# Tuning a Nanobody Against a Cyanobacterial Helical Surface

The target is a DUF2605 domain-containing protein from Cyanophyceae; the sequence shown may be one domain of it. The binder is a nanobody, a single-domain antibody fragment. Both are numbered sequentially along the chains shown, not by an antibody scheme.

Target sequence: MNNSELLKQVLDPLLEDYHYWFDRSQELLESGPLEVISAADQSQLLAQVRDAQAELRAAESLYRLSENEVGIDPKLMAKWHRLLMACADLGLKYRQHRYPAE

Starting nanobody: QVQLVESGGGLVQAGGSLRLSCAASGSTSSIDDMGWYRQAPGKERELVAAINLNGPLTYYADSVKGRFTISRDNAKNTVYLQMNSLKPEDTAVYYCAALVQATNDIYWGQGTQVTVSS

The two are predicted to dock like this:
């Protein structure tokens, strides 16, 4: 297996997941005041998600130009993972606020 | 459809410099990235440098870091490769490449020869 095939096996599924979960996070953050965080913190988190989506597209395009030979910086992917964890925690808090004792 | 025209190749002595240019024409607003590959005789082609046209990232192969610089002029739809401290090992045909991410198509130039003599 050459380098590009190995990277495709690892990276292509991750890229699909990053796109999906960032899109879901953006939808939640744009849906209106969540009330479980301040409006300022919500606005800042939305800005971070939008920045991450742009970073993801930029890194993905270079990966594609390299014909899948050049991977993505692990530090950048760790940043995206931490951001998605923060959005998931927020989503859980929001559901618990709106549907308590479930 | 995208067309790429390279220029700036030639013969240079080791330690010298060259600047390659790649001008894009056609559907240029759809291009997301441009870069330079090179291929020496008997070797596989390798990506040497690449740049996002509308993003923050650049890439350099380890063999050229600190010596080569890629830059862009979006108004002219052109990217440049400044090659300094050239070595005989840099001798290759250099190809411009452009990615349209929406279609996942890569467009290629015809190549320009760079020859570094000792």
């Amino acid at each position: 297996m050459n380098n590009s095939e190995l990277l495709k096996q690892v990276l292509d599924p991750l890229l699909e997941d990053y796109h999906y979960w960032f899109d879901r996070s953006q939808e939640l953050l744009e849906s209106g005041p969540l009330e479980v965080i301040s409006a300022a913190d919500q606005s800042q988190l939305l800005a971070q998600v939008r920045d991450a989506q742009a970073e993801l597209r930029a890194a993905e395009s270079l990966y594609r130009l390299s014909e899948n030979e050049v991977g993505i910086d692990p530090k950048l992917m760790a940043k995206w993972h931490r951001l998605l964890m923060a959005c998931a925690d927020l989503g859980l808090k929001y559901r618990q606020h709106r549907y308590p004792a479930e | 459809q995208v067309q790429l025209v390279e220029s700036g190749g030639g013969l240079v002595q080791a330690g010298g410099s060259l600047r390659l240019s790649c001008a894009a024409s056609g559907s240029t607003s759809s291009i997301d990235d441009m870069g330079w590959y090179r291929q020496a005789p008997g070797k596989e082609r390798e990506l040497v440098a690449a740049i996002n046209l509308n993003g923050p990232l650049t890439y350099y192969a380890d063999s050229v870091k600190g010596r080569f610089t890629i830059s862009r002029d979006n108004a002219k739809n052109t990217v440049y490769l400044q090659m300094n401290s050239l070595k005989p090992e840099d001798t290759a045909v250099y190809y411009c490449a452009a990615l349209v991410q929406a279609t996942n198509d890569i467009y290629w130039g015809q190549g320009t020869q760079v020859t570094v003599s000792s």

Every structure and every change in binding described here is computed, not measured in a laboratory.

## The site and the starting interface

The modelled site is mostly helical, running from Arg57 to Ser66 of the target, with Glu67 and Val70 in loops beside it. It mixes small residues (Ala58, Ala59, Ser61), greasy ones (Leu62, Leu65) and charged ones (Arg57, Glu60, Arg64, Glu67).

Three binder loops and part of the framework meet it. In the first loop, Asp33 hydrogen-bonds to target Ser61 and touches Leu62. In the second, the Asn52 side chain hydrogen-bonds to the backbone of Ala58, Leu57 nestles against Ala58, Ala59 and Leu62, and Tyr59 reaches Val70. In the third, Leu99 sits over Ser61, Arg64 and Leu65, Gln101 touches Ser61, and Ile106 meets Leu65 and Glu67. From the framework, Tyr37 hydrogen-bonds to the backbone of Leu65, Arg45 forms a salt bridge with Glu67, and Leu47 rests on Ser66.

Each design below changes two binder residues and is compared with the best design so far, which at first is the starting nanobody.

## Asparagine in place of Leu99, valine in place of Ile106

In summary, for asparagine at 99 with valine at 106, predicted binding to the target goes steeply downward. The starting design stays the best so far. Leu99 had covered Ser61, Arg64 and Leu65, and Ile106 had covered Leu65 and Glu67; the new pair has no reliable modelled placement. A likely reason is that polar asparagine is a poor stand-in for greasy leucine, though valine's share cannot be separated.

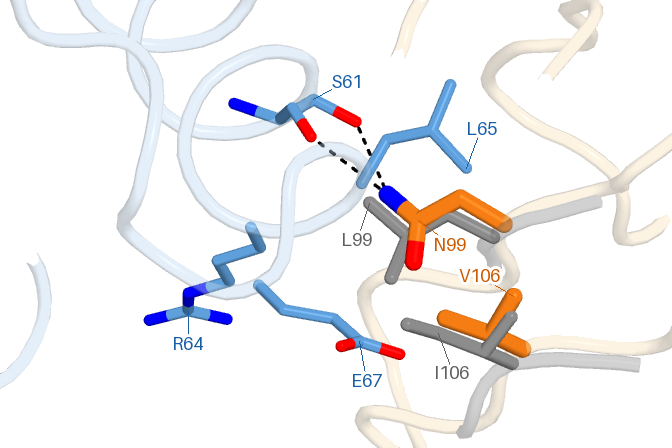
Old side chains in gray, new ones in orange and target residues in blue: asparagine in place of Leu99 and valine in place of Ile106, near Ser61, Arg64, Leu65 and Glu67. In every panel, a dashed line is a polar contact in that particular model; the text follows the consensus of the predictions, so the two can differ.

## Leucine in place of Tyr59 and of Gln101

Put simply, leucine at both 59 and 101 is predicted to make this binder stick to the target more tightly. This becomes the best design so far. Leu59 keeps the contact with target Val70 that Tyr59 had. Leu101 still touches Ser61, as Gln101 did, and adds Arg64. The wider contact at 101 may help, but the two substitutions arrive together and neither can be credited alone.

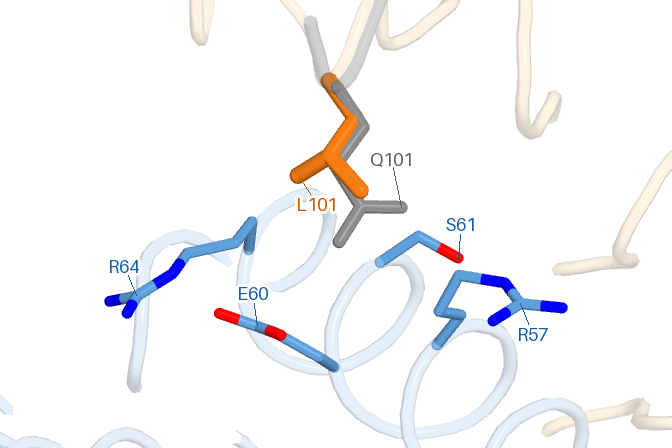
Leucine in place of Gln101, with target residues Arg57, Glu60, Ser61 and Arg64.

## Valine in place of Asn52, aspartate in place of Ile106

Computed for valine at 52 with aspartate at 106: far weaker binding to the target. The design is set aside. Asn52 had hydrogen-bonded to the Ala58 backbone and to Ser61 while touching Ala58 and Leu62, and Ile106 had lain against Leu65 and Glu67. The model now gives no dependable interface. Valine's side chain cannot hydrogen-bond, and aspartate brings a negative charge near negative Glu67; either could plausibly hurt.

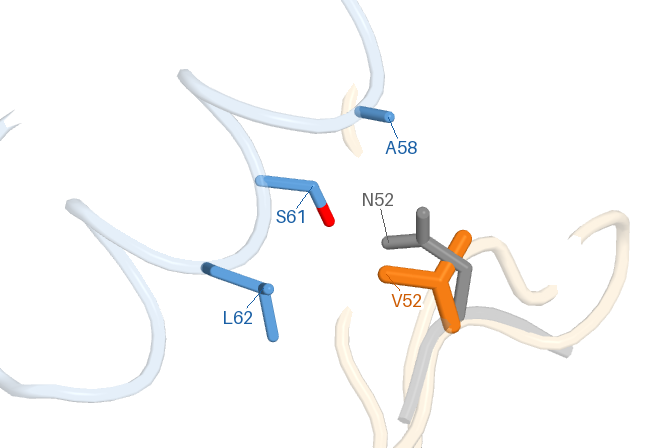
Valine in place of Asn52, with target residues Ala58, Ser61 and Leu62.

## Tryptophan in place of Leu99, serine in place of Asn104

With the best design so far as reference, the affinity of the binder carrying tryptophan at 99 and serine at 104 is predicted to decrease greatly. The reference is kept. Leu99 had fitted against Ser61, Arg64 and Leu65, while Asn104 only grazed Arg64. Neither replacement is placed with confidence. Tryptophan is much larger than leucine, so crowding is a reasonable suspicion, with serine's part unresolved.

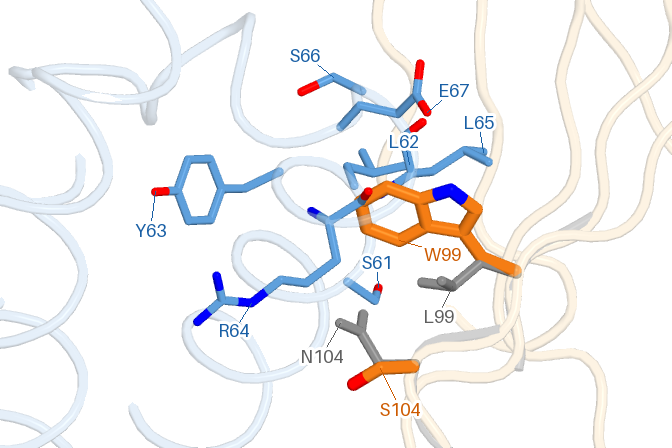
Tryptophan in place of Leu99 and serine in place of Asn104, laid onto the earlier design's pose, around Ser61, Arg64 and Leu65.

## Isoleucine in place of Thr58, valine in place of Ile106

In summary, for isoleucine at 58 with valine at 106, the predicted direction of binding is strongly downward. The best design so far does not change. Thr58 had only skimmed Leu62, whereas Ile106 had met Leu65 and Glu67; the model loses a trustworthy pose for both positions. Valine is slightly smaller than isoleucine and may fill its place less well, but these contacts do not fully explain so large a drop.

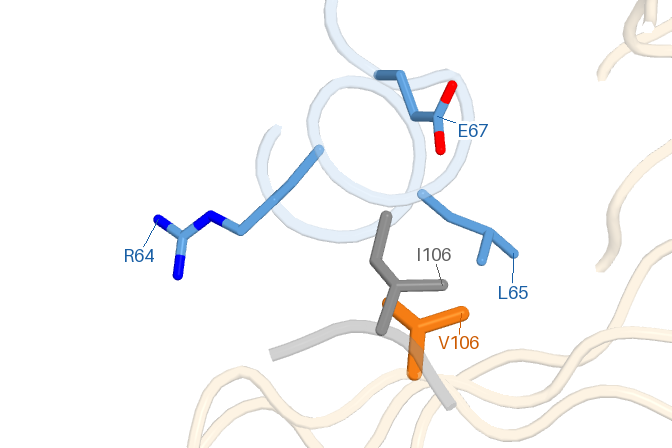
Valine in place of Ile106, with target residues Arg64, Leu65 and Glu67.

## Glutamate in place of Leu57, lysine in place of Leu99

Put simply, glutamate at 57 and lysine at 99 are predicted to make this binder stick to the target far less tightly. Neither is carried forward. Leu57 had rested on Ala58 and Ala59, and Leu99 on Ser61, Arg64 and Leu65. Both sets of contacts lose their confident modelling. Probably charge is unwelcome where leucine had been packed, and lysine also sits near positive Arg64.

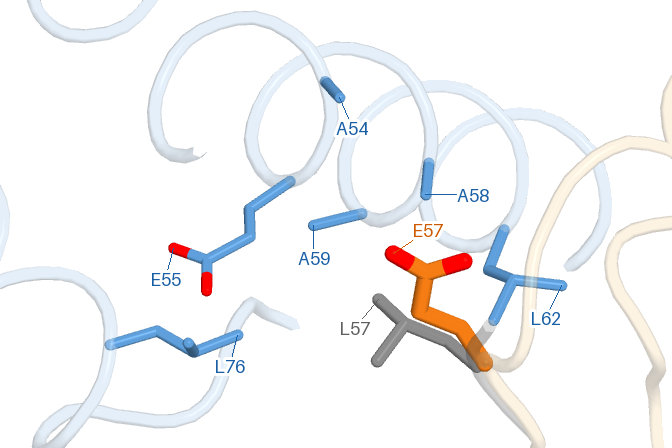
Glutamate in place of Leu57, laid onto the earlier design's pose, near Ala58, Ala59 and Leu62.

## Threonine in place of Gly55, glutamine in place of Ile106

Computed for threonine at 55 with glutamine at 106: much weaker binding to the target. The best design so far stands. Here the interface is still modelled. Thr55 gains contact with Ala58, where Gly55 had no steady one, and Gln106 keeps Leu65 but loses Glu67. Tyr37 now touches Leu65 and Leu59 touches Leu62, yet Asn52 loses its hydrogen bond to the Ala58 backbone. Perhaps the added bulk at 55 disturbs that bond.

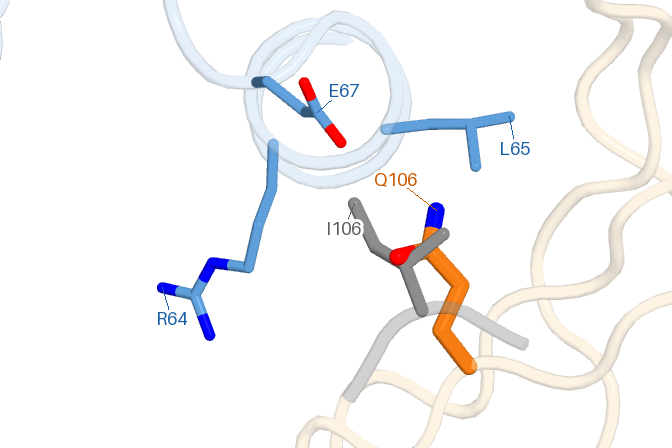
Glutamine in place of Ile106, with target residues Arg64, Leu65 and Glu67.

## Tyrosine in place of Leu57, histidine in place of Ala97

With the best design so far as reference, affinity following tyrosine at 57 and histidine at 97 is predicted to decrease by a wide margin. The reference remains in place. Leu57 had covered Ala58 and Ala59, and Ala97 had only brushed Leu65. No firm placement survives for either new residue. Both are bulkier than what they replace, so poor fit is a plausible cause at one position or both.

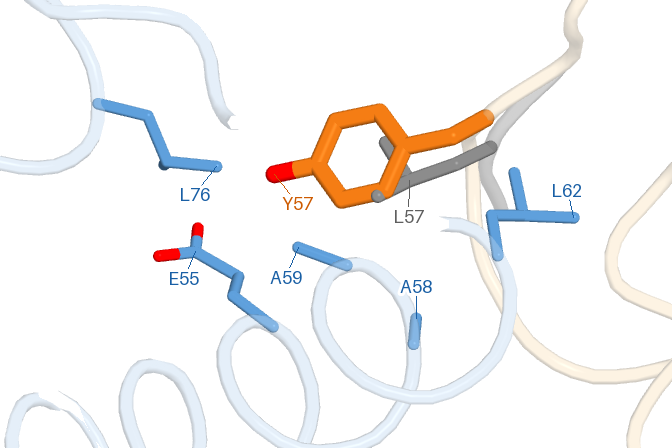
Tyrosine in place of Leu57, with target residues Ala58, Ala59 and Leu62.

## Threonine in place of Asp33, arginine in place of Ile106

In summary, for threonine at 33 with arginine at 106, predicted binding to the target moves upward. This is the new best design so far. Thr33 keeps Asp33's hydrogen bond to Ser61 and its contact with Leu62, and adds Leu65. Arg106 gives up Leu65 but stays against Glu67, and its side chain hydrogen-bonds to the Arg64 backbone. Leu57 also meets Leu62, and Leu101 reaches Arg57 and Glu60. Arginine's positive charge plausibly suits Glu67, though the pair shares the gain.

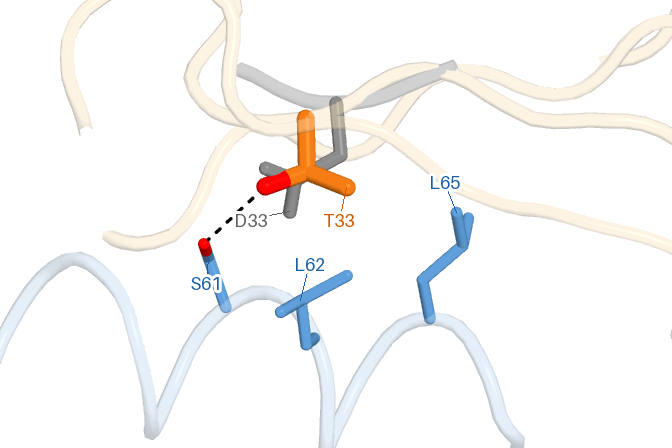
Threonine in place of Asp33, with target residues Ser61, Leu62 and Leu65.

## Isoleucine in place of Leu57, valine in place of Leu101

Put simply, isoleucine at 57 and valine at 101 are predicted to make this binder stick to the target far less tightly. The substitutions are dropped. Leu57 had been in contact with Ala58, Ala59 and Leu62, and Leu101 with Arg57, Glu60 and Ser61. The model can no longer place either position reliably. Both newcomers are greasy, so polarity is not the issue; their different shapes, and valine's smaller size, may be.

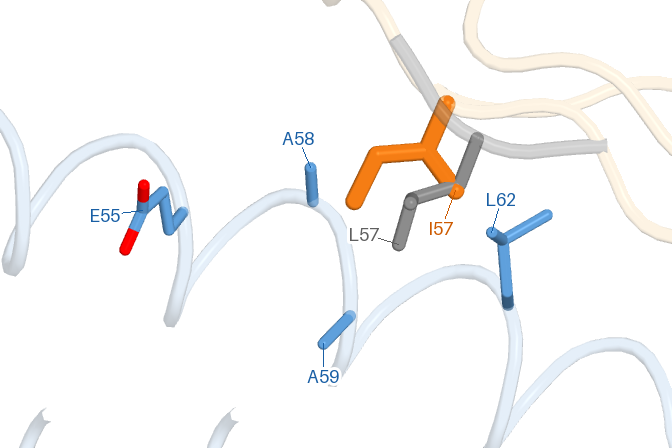
Isoleucine in place of Leu57, with target residues Ala58, Ala59 and Leu62.

## Leucine in place of Thr33, tryptophan in place of Asn104

Computed for leucine at 33 with tryptophan at 104: far weaker binding to the target. The best design so far holds its place. Thr33 had hydrogen-bonded to Ser61 and touched Leu62 and Leu65; Asn104 had barely met Arg64. Confidence in the pose disappears. Leucine's side chain cannot replace the hydrogen bond, a likely cost, while bulky tryptophan may add another.

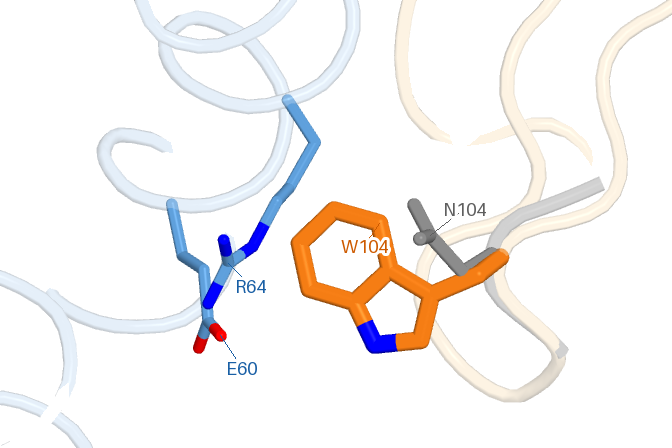
Tryptophan in place of Asn104, laid onto the earlier design's pose, with target residues Glu60 and Arg64.

## Methionine in place of Asn52, tryptophan in place of Gly55

With the best design so far as reference, affinity following methionine at 52 and tryptophan at 55 is predicted to decrease greatly. The earlier residues stay. Asn52 had bonded to the Ala58 backbone and to Ser61, and Gly55 had lightly touched Ala58. Both positions lose a dependable pose. Methionine is a poor substitute for asparagine's hydrogen bonding, and tryptophan is a huge step up from glycine; either may matter.

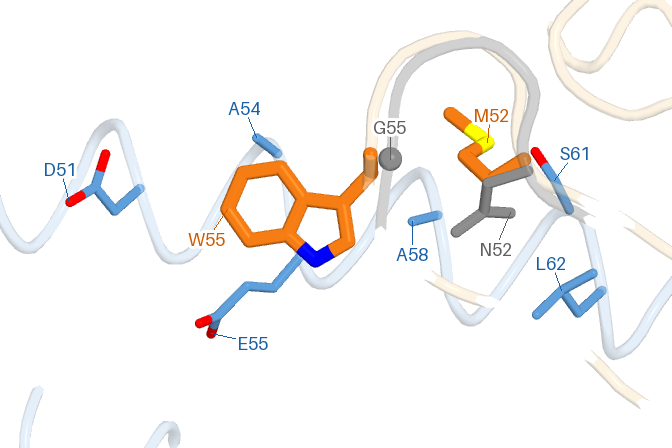
Methionine in place of Asn52 and tryptophan in place of Gly55, near Ala58, Ser61 and Leu62.

## Isoleucine in place of Thr58, glutamine in place of Arg106

In summary, for isoleucine at 58 with glutamine at 106, the predicted direction of binding is upward. This design becomes the best so far. Ile58 has no steady contact, where Thr58 had skimmed Leu62. The Gln106 side chain hydrogen-bonds to the Leu65 backbone and touches Leu65, replacing Arg106's bond to the Arg64 backbone and its contact with Glu67. Asp32 now meets Ser61, and Leu59 meets Leu62. Glutamine may owe its success here to that backbone bond, which it lacked when paired with Thr55.

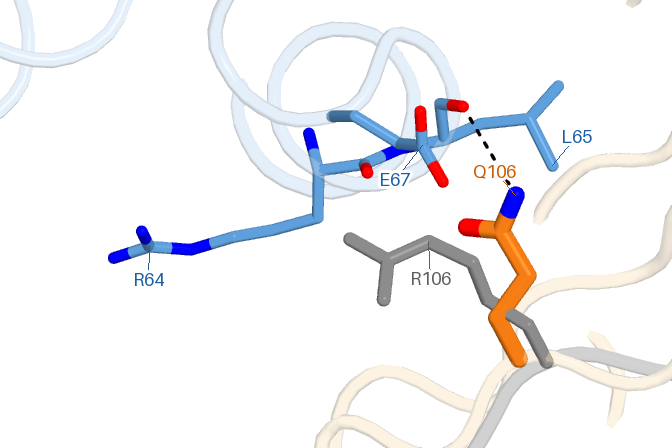
Glutamine in place of Arg106, with target residues Arg64, Leu65 and Glu67.

## Valine in place of Thr33 and of Leu57

Put simply, valine at both 33 and 57 is predicted to make this binder stick to the target far less tightly. Neither change is kept. Thr33 had bonded to Ser61 and touched Leu62 and Leu65, while Leu57 had met Ala59 and Leu62. The modelled interface is no longer reliable. Valine is close to threonine in size but has no hydroxyl, so the missing hydrogen bond is a fair suspect, alongside the shorter side chain at 57.

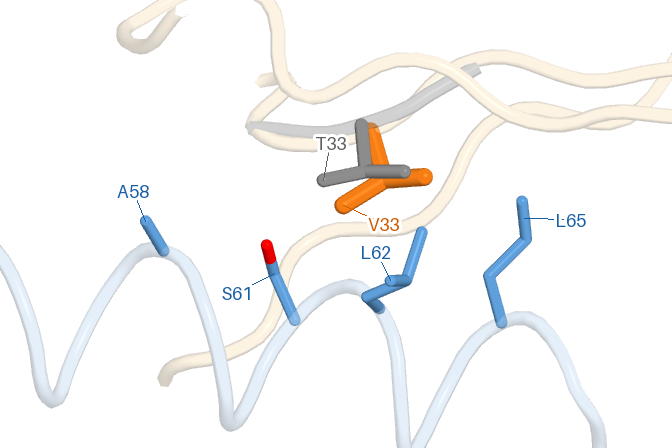
Valine in place of Thr33, laid onto the earlier design's pose, with target residues Ser61, Leu62 and Leu65.

## Leucine in place of Asp32, serine in place of Ala97

Computed for leucine at 32 with serine at 97: much weaker binding to the target. The best design so far is unchanged. Leu32 keeps Asp32's contact with Ser61 and adds Arg57, Ser97 grazes Leu65 just as Ala97 did, and the backbone of Thr33 gains a hydrogen bond to Ser61. On contacts alone this looks no poorer, so they do not explain the result.

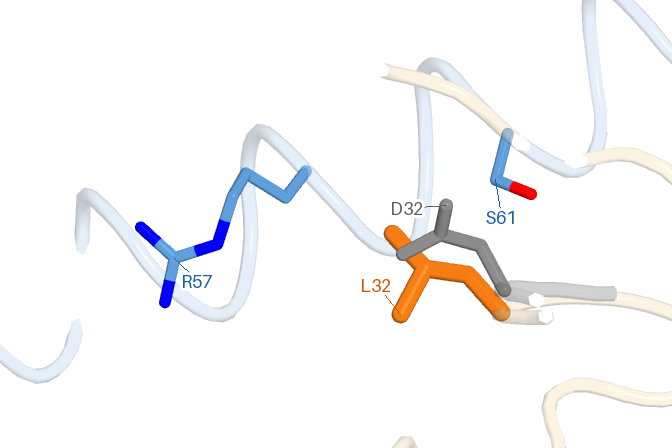
Leucine in place of Asp32, with target residues Arg57 and Ser61.

## Aspartate in place of Asn52, valine in place of Leu99

With the best design so far as reference, affinity following aspartate at 52 and valine at 99 is predicted to decrease sharply. The reference is retained. Asn52 had bonded to the Ala58 backbone and to Ser61, and Leu99 had covered Ser61, Arg64 and Leu65. Neither position keeps a confident pose. Aspartate replaces a neutral amide with a negative charge, and valine is smaller than leucine; both are possible causes.

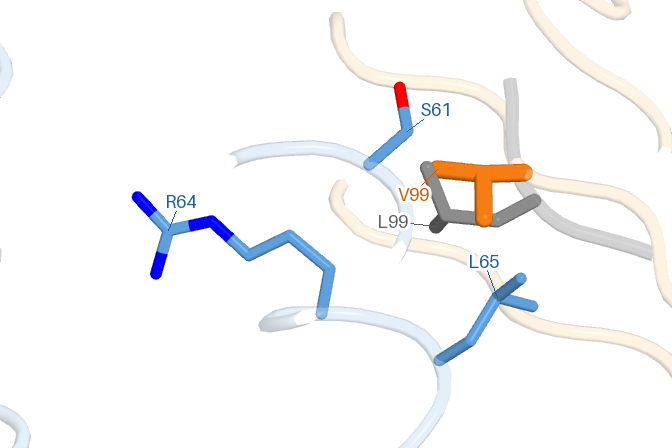
Valine in place of Leu99, with target residues Ser61, Arg64 and Leu65.

## The overall best design

The best design overall carries threonine at 33, isoleucine at 58, leucine at 59 and 101, and glutamine at 106. Its binding is predicted to be far stronger than the starting nanobody's, and its modelled interface is confident.

Final nanobody: QVQLVESGGGLVQAGGSLRLSCAASGSTSSIDTMGWYRQAPGKERELVAAINLNGPLILYADSVKGRFTISRDNAKNTVYLQMNSLKPEDTAVYYCAALVLATNDQYWGQGTQVTVSS

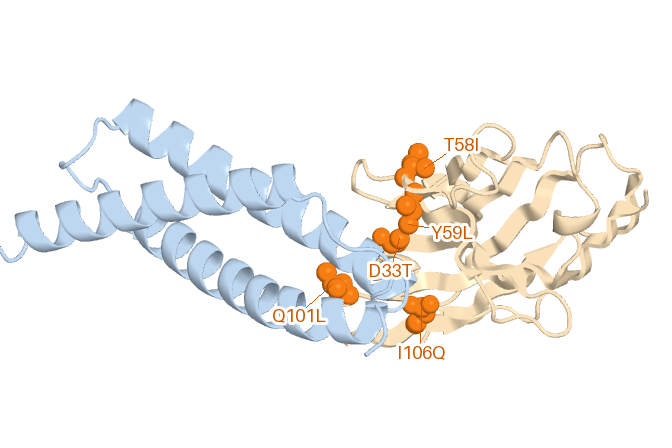
The whole complex, with the target in pale blue, the binder in pale orange and the side chains that differ from the start as orange spheres.

## What this target wants from a binder

The predictions favor leucine at 57 and 99, against the target's Ala59 and Leu62 and its Ser61, Arg64 and Leu65 respectively. Charged, larger and smaller or reshaped replacements all coincide with large predicted losses, though always beside a second change. Leucine at 101, spanning Arg57, Glu60 and Ser61, and at 59, near Leu62 and Val70, also appears in the best design.

Hydrogen bonding is favored at two positions. Asparagine at 52 serves the Ala58 backbone and Ser61; valine, methionine and aspartate all accompany sharp declines. At 33, aspartate and threonine both bond to Ser61, with threonine in the stronger designs, while leucine and valine accompany losses.

Position 106 depends on context. Arginine and glutamine both appear in improved designs, each with a side-chain bond to the target's backbone, but glutamine also appears in a much weaker one beside Thr55. Valine and aspartate there occur only in weaker designs. Isoleucine at 58 likewise appears on both sides.

The predictions give no support for adding bulk at 55 or 104, or for altering Asp32 or Ala97, though no substitution there was tested alone. Tyr37, Arg45 and Leu47 were never varied; their modelled contacts with Leu65, Glu67 and Ser66 are a reason to keep them, not proof that they are essential.